The target is a DUF1491 domain-containing protein from Rhodospirillales.

Target sequence: MKTIRIKTEIWIKAHLRVCDRNLLPAVIRRRGDPDAGSILIKLDRLDGTCVILTRCQTVDGEQAWVKAFGELTSLDIDGEAYIAKQIALDPDIWLLEIEDPNAKYEIDGVLI

Starting nanobody, numbered sequentially along the chain: DVQLVESGGGLVQAGGSLRVSCAASGRTFGILVMGWFRQAPGKEREFVAAIIAIDGETYYADSVKGRFTISRDSAKNTVYLQMNSLKPEDTAVYYCAAEDVSNRGIINDPSSYQYWGQGTQVTVSS

Structure prediction before any mutation:
Amino acid sequence: MKTIRIKTEIWIKAHLRVCDRNLLPAVIRRRGDPDAGSILIKLDRLDGTCVILTRCQTVDGEQAWVKAFGELTSLDIDGEAYIAKQIALDPDIWLLEIEDPNAKYEIDGVLI
Amino acid sequence: DVQLVESGGGLVQAGGSLRVSCAASGRTFGILVMGWFRQAPGKEREFVAAIIAIDGETYYADSVKGRFTISRDSAKNTVYLQMNSLKPEDTAVYYCAAEDVSNRGIINDPSSYQYWGQGTQVTVSS
């Protein structure tokens, strides 16, 4: 049996519903490839800083999340520059933005 | 914090039909995929069918395609597996499984599923 992976668009829709239930305003800023597009998540602290999460794959083929700036928040301008570079490198990438001023957002899955 | 309860298993003659059900309760709002796996004695648990909670898209193992139909009643958080044209090789314990919002996203891999039911026996006599 070949591996059957859930479509990226479906994951995005499910995640938006979870954010809504947790009272975290979330929007799709950019649509990517619906089947297999990569995902960027910007967590906006609403104070001029943000956290950027990107989705990666482990050596075992599992999906994981990485903070693009390590354990540090970044200035919004630096986060946006990073996002623009990633979109230029991978035009199929999705961008999801979540307002998280109180750092309550918890990514579902493995965080490296 | 999600409970899955199967029902509807039993004994049926080859060529017959049977419908099994799986009711989900508890914290179900995050469930993304519900599916069925089966395990015959001495064999590994294998994928049978799955349905995506959000849009109802369905997936089937090649061995059951055209004979089995998975469906979902979203109002009851219940999935059904309608099994037609049953064969003796369909004899197994059928397990309901659910995957919440996780990064794995591999529909036909049992290790992707966090929640499992107790199983219901389906026996197909020749």

Every structure and binding change described here is a computed prediction, unconfirmed by measurement.

Round 1 makes the swap p.Ile106Val in CDR3, and predicted binding is essentially unchanged. Valine lies against target Thr3 and Arg5 just as isoleucine does, so the extra methyl group seems dispensable. The starting design remains the reference, against which the next swap is judged.

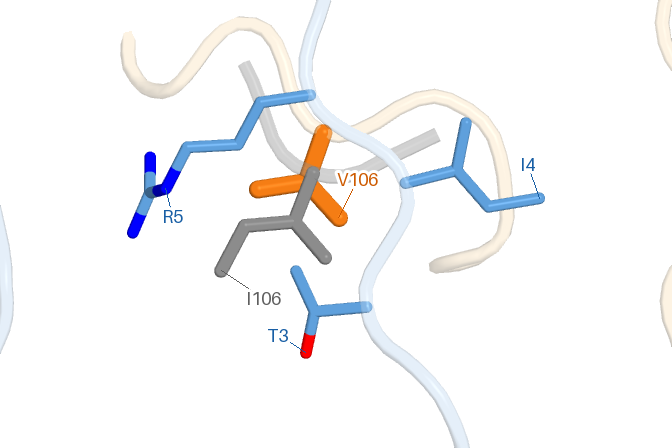
The p.Ile106Val swap beside target Thr3, Ile4 and Arg5, with the old side chain gray, the new one orange and the target blue. These views use one predicted model apiece and draw its polar contacts as dashes; a bond that most other predictions lack is treated as absent in the text.

In round 2, p.Asn103Met/p.Asn108Trp scores far below the reference. Binder Asn103 hydrogen-bonds through backbone to target Arg55, and binder Asn108 to the main chain of target Lys2 and Ile4. The variant cannot be placed reliably, so its contacts are unknown, but tryptophan is a poor mimic of a small amide that pairs with exposed backbone.

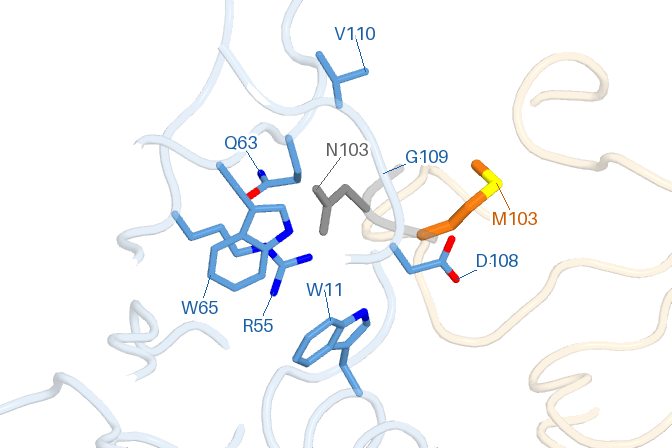
The p.Asn103Met swap laid onto the earlier pose, near target Arg55, Gln63 and Gly109.

With p.Phe29Trp/p.Ile31Leu/p.Ala53Val/p.Glu99Leu in round 3, the modelled interface improves. In CDR1, Phe29 reaches only target Arg21, whereas the broader tryptophan ring also covers Val18 on the same helix. Binder Leu31 has no lasting contact, while Val53 and Leu99 just graze target Arg17 and Ile6, respectively. Added nonpolar burial is a plausible cause, though no single swap can take the credit. All four enter the new reference.

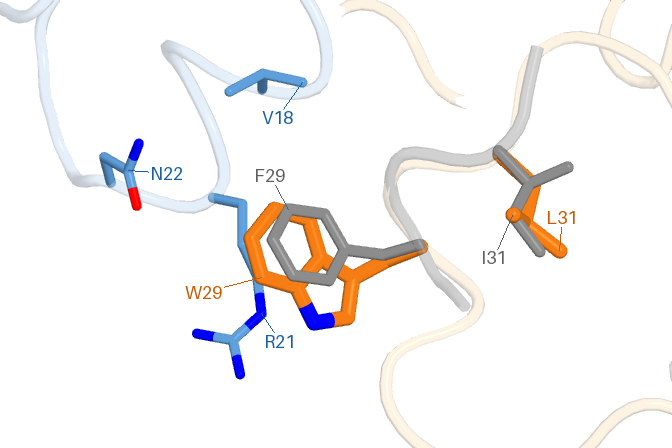
The p.Phe29Trp/p.Ile31Leu swaps beside target Val18, Arg21 and Asn22.

Round 4, p.Tyr59Asp/p.Asn103Ile, comes out behind in the prediction. At CDR2 position 59, aspartate still meets target Ile4, but offers that greasy side chain a charge in place of an aromatic ring. Binder Asn103 has no stable partner in this reference, and isoleucine only brushes target Trp11 and Asp108. Binder Val101 also loses its contact with Asp108.

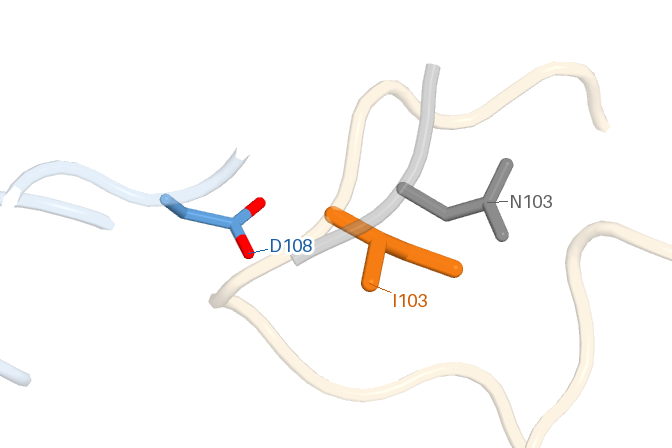
The p.Asn103Ile swap near target Asp108.

Round 5 brings p.Val33Ile/p.Leu99Tyr/p.Ile107Leu/p.Asn108Ser, which is far less likely to bind, by the model. All four swaps fall around the target's N-terminal segment. Binder Val33, Leu99 and Ile107 surround its Ile6, and Ile107 pairs backbone to backbone with its Ile4, beside the bonds from binder Asn108. No dependable pose emerges; crowding at Ile6 and loss of the amide are both possible causes.

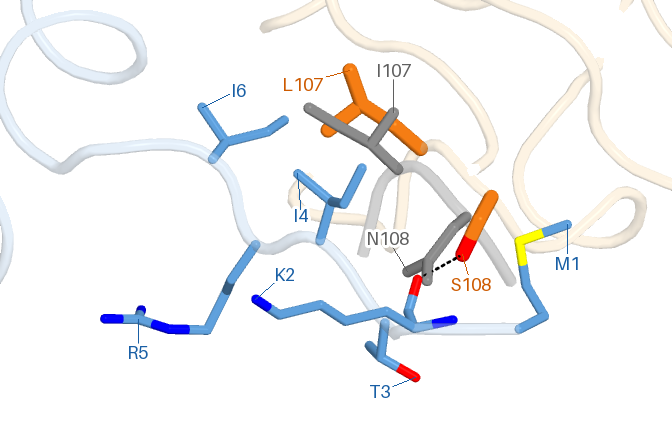
The p.Ile107Leu/p.Asn108Ser swaps along target Met1 to Ile6.

For p.Ile106Pro in round 6, the prediction is a draw, and the reference stays. Proline keeps target Thr3 but lets go of Arg5, and binder Gly105 loses its main-chain bond to target Ile6. Binder Arg104 may compensate, since it now hydrogen-bonds to the Ile6 backbone and to target Thr8.

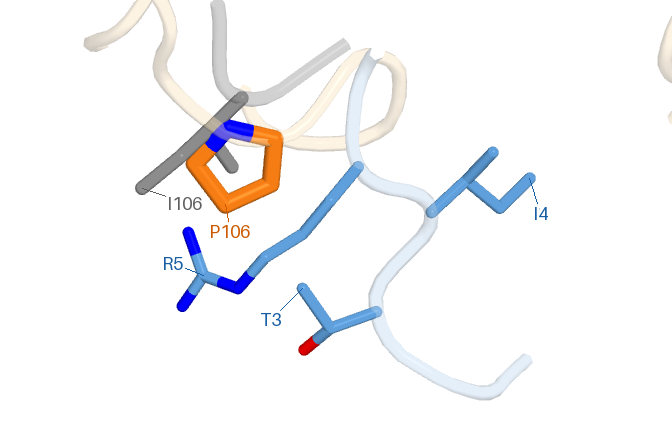
The p.Ile106Pro swap beside target Thr3, Ile4 and Arg5.

In round 7, p.Ser102Arg/p.Gly105Gln/p.Ile106Asp/p.Asn108Arg is predicted to impair binding. Binder Arg102 gains a salt bridge to target Asp108 and lies against Trp11 and Val18, and binder Asp106 bonds to the target's Ile4 backbone. But the pose shifts, and the hydrogen bonds from binder positions 105 and 108 to the target's main chain disappear. The new polar contacts apparently do not repay that loss.

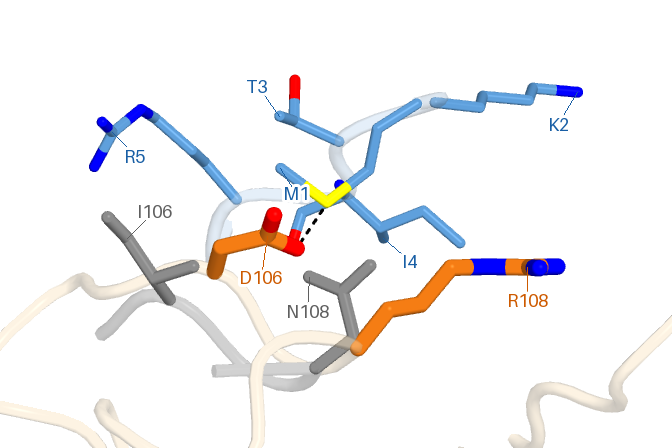
The p.Ile106Asp/p.Asn108Arg swaps along target Met1 to Arg5.

Round 8 tests p.Arg104His, which scores level with the reference and is not kept. Arginine rests against target Glu62, whereas histidine packs against target Trp11 and hydrogen-bonds to it. This CDR3 position seems able to trade one partner for another at little cost.

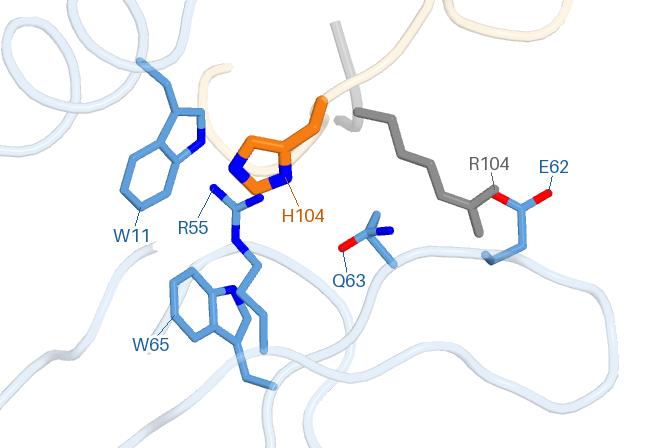
The p.Arg104His swap among target Trp11, Arg55 and Glu62.

The modelled interface deteriorates in round 9, with p.Asp55Met/p.Leu99Pro/p.Arg104Leu/p.Gly105Gln. In a shifted pose, binder Met55 spreads over target Lys13, Ala14 and Arg17, Leu104 leaves target Glu62 for Ile6, and Gln105 keeps the backbone bond to Ile6. However, binder Pro99 and Val33 no longer reach Ile6, and Trp29 leaves target Arg21. Proline may distort the base of CDR3, though its effect cannot be separated from the others.

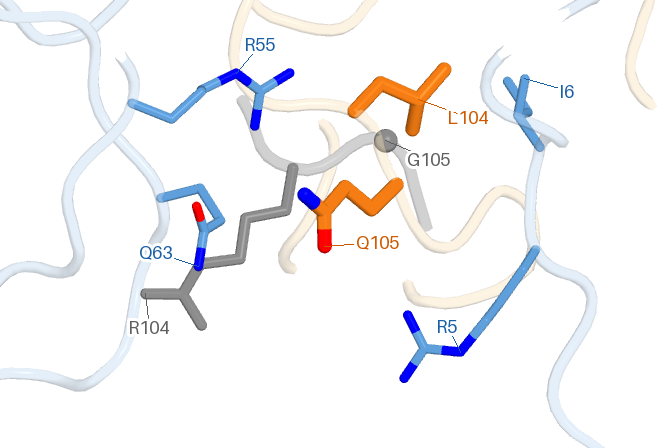
The p.Arg104Leu/p.Gly105Gln swaps near target Arg5, Ile6 and Gln63, with the old binder laid onto the new pose.

In round 10, p.Gly30Ser/p.Ser102Ala comes out ahead in the prediction. Serine gives CDR1 a hydrogen bond to target Arg21 that glycine lacks. Binder Ser102 only skims target Asp108 and Gly109, while alanine settles against Asp108 and makes a backbone hydrogen bond to target Trp11. The binder repositions, with Leu31 taking up target Ala14 and Val18 as Trp29 releases Val18 and Arg21. Either swap could be responsible, and both are carried forward.

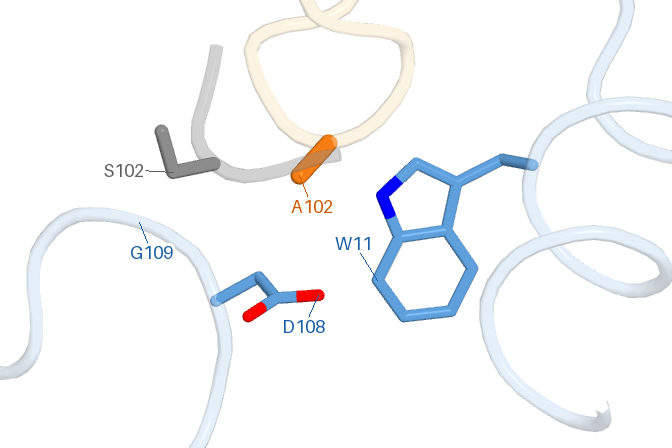
The p.Ser102Ala swap beside target Trp11, Asp108 and Gly109.

Round 11, p.Leu31Phe/p.Asp55Glu/p.Leu99Met/p.Asn108Ile, scores below this reference. Binder Phe31 trades packing on target Ala14 and Val18 for a backbone bond to Arg17, and Met99 stays on target Ile6. Binder Glu55 gains a salt bridge to target Lys13 but approaches the like-charged Glu9. Binder Ile108 touches target Met1, yet its side chain cannot bond to the backbone of Lys2 and Ile4, a likely part of the cost.

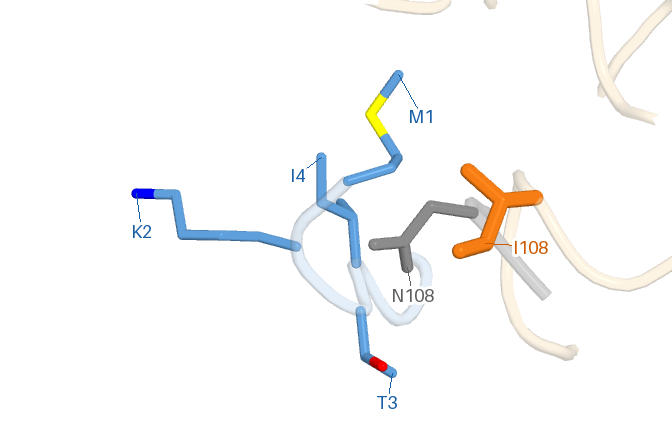
The p.Asn108Ile swap beside target Met1 to Ile4.

Round 12 combines p.Leu99Ala/p.Asn108Ile and falls far behind in the prediction, with no trustworthy pose. Alanine is probably too short to replace leucine against target Ile6, and the amide at binder position 108 is gone again. Weakening two holds on the same target segment could explain the size of the drop.

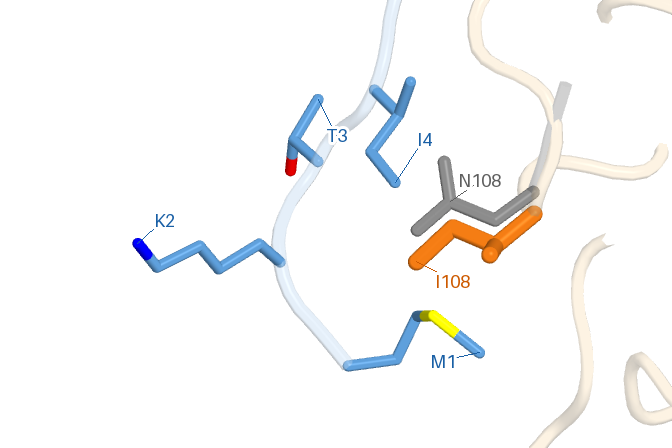
The p.Asn108Ile swap with target Met1, Lys2, Thr3 and Ile4.

On its own in round 13, p.Ile106Asp makes the binder less likely to bind, by the model. Aspartate keeps target Thr3, but loses the packing against Arg5 and forms no salt bridge with it. Proline also gives up Arg5, with no net penalty, so the likelier trouble is an unpaired charge where nonpolar side chains do well.

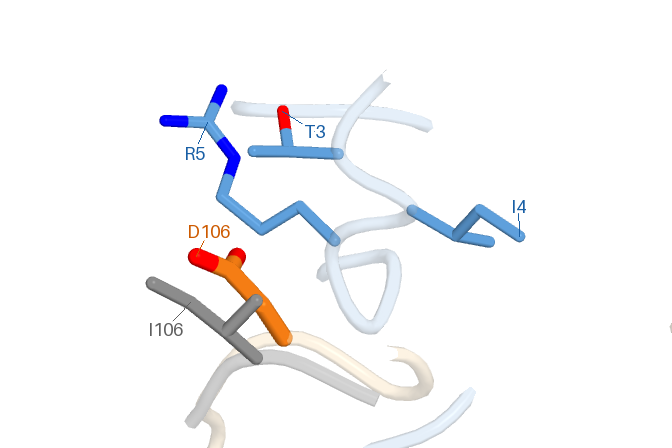
The p.Ile106Asp swap beside target Thr3, Ile4 and Arg5.

In round 14, p.Tyr59Lys/p.Arg104Ser is predicted to weaken binding. Binder Lys59 still touches target Ile4 but brings a positive charge close to target Lys7. In this reference binder Arg104 bonds to target Thr8 and lies on Trp11, and serine exchanges both for a hydrogen bond to target Arg55. Repulsion and lost packing may each contribute.

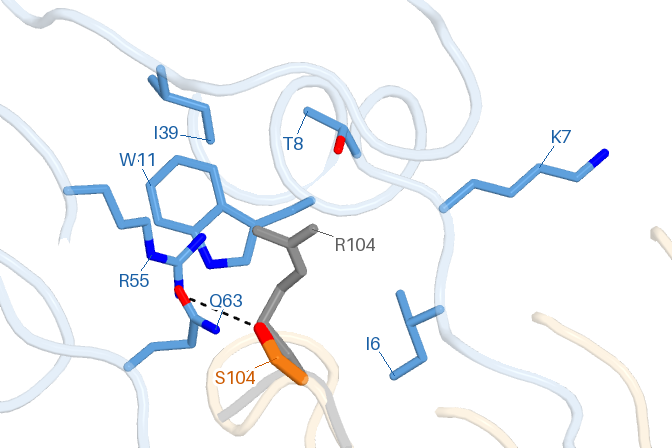
The p.Arg104Ser swap among target Thr8, Trp11 and Arg55.

Round 15 makes the CDR1 swap p.Val33Ala, and the modelled interface improves. Valine has only a glancing contact with target Ile6, and alanine has no steady one. Binder Leu32 now packs against Ile6 and Trp29 returns to target Arg21, while Leu31 and Leu99 lose contacts. The smaller side chain may let CDR1 seat better, an indirect effect at most. Ala33 joins the reference.

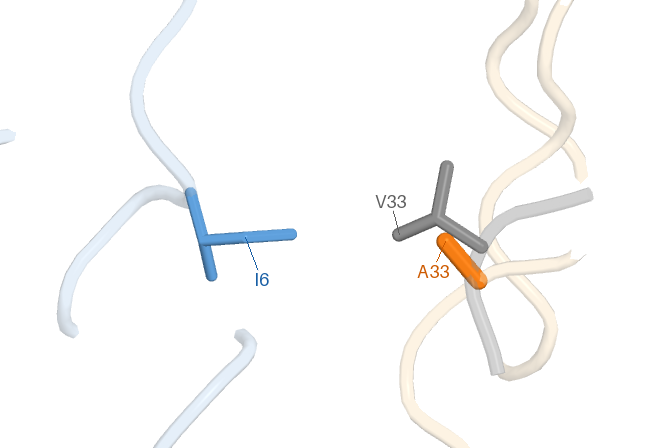
The p.Val33Ala swap near target Ile6.

With p.Ile52Phe/p.Ala102Ile, round 16 scores far below the reference. Binder Ile52 in CDR2 sits against target Ile10, and Ala102 against target Asp108. Both swaps add bulk where the surfaces already meet, so crowding is a reasonable guess, but the pose is too uncertain to check it.

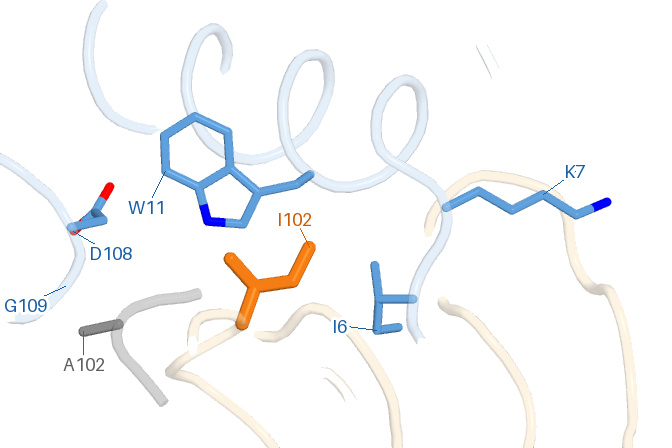
The p.Ala102Ile swap laid onto the earlier pose, near target Trp11, Asp108 and Gly109.

In round 17, p.Asn103Gly/p.Ser112Ala is predicted to improve binding and becomes the reference. Neither CDR3 position has a stable target contact before or after. Binder Leu99 regains target Ile6 and Leu32 loses target Ala14, which does little to explain the gain. Glycine may ease the loop's turn, but that is conjecture.

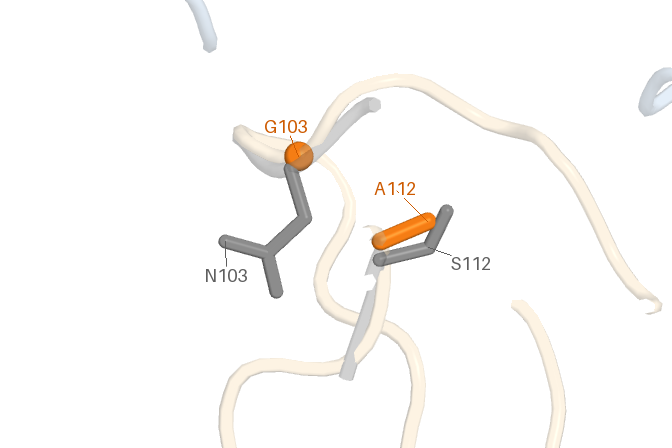
The p.Asn103Gly/p.Ser112Ala swaps, with no target residue close enough to be drawn.

This is the best design of the run, combining the swaps of rounds 3, 10, 15 and 17. It comes out far ahead of the start in the prediction, with a confidently modelled interface.

Final sequence: DVQLVESGGGLVQAGGSLRVSCAASGRTWSLLAMGWFRQAPGKEREFVAAIIVIDGETYYADSVKGRFTISRDSAKNTVYLQMNSLKPEDTAVYYCAALDVAGRGIINDPSAYQYWGQGTQVTVSS

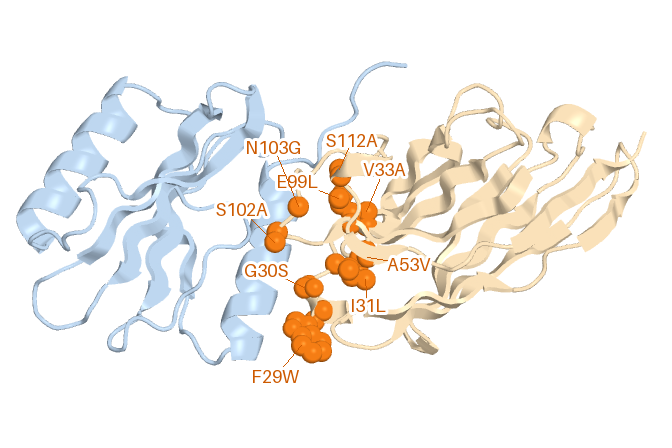
The final complex, with the target pale blue, the binder pale orange and side chains that differ from the start as orange spheres.

The predictions favor a binder that grips the target's N-terminal segment by its backbone. Binder Gly105 and Ile107 pair with target Ile6 and Ile4, and Asn108 bonds to Lys2 and Ile4. Every variant lacking that asparagine falls behind, although it is never changed alone. Nonpolar side chains cover the same segment: binder Tyr59 and Ile107 on target Ile4, Leu32 and Leu99 on Ile6, and isoleucine, valine or proline at 106 on Thr3.

On the adjoining helix, the model favors hydrophobic packing from binder Leu32, Ile52, Ile54 and Val101 across target Ile10, Trp11, Lys13, Ala14 and His15, with Trp29 against Arg17 and Arg21. Binder Glu57 and Arg104 form salt bridges with target Lys7 and Glu62, though histidine does about as well at 104. Small residues suit binder positions 33, 102 and 103. The predictions argue against aspartate at 106 and, less certainly because the swaps come in groups, against charge at 59, bulk at 52 or 102, and new side-chain contacts gained at the expense of the backbone pairing.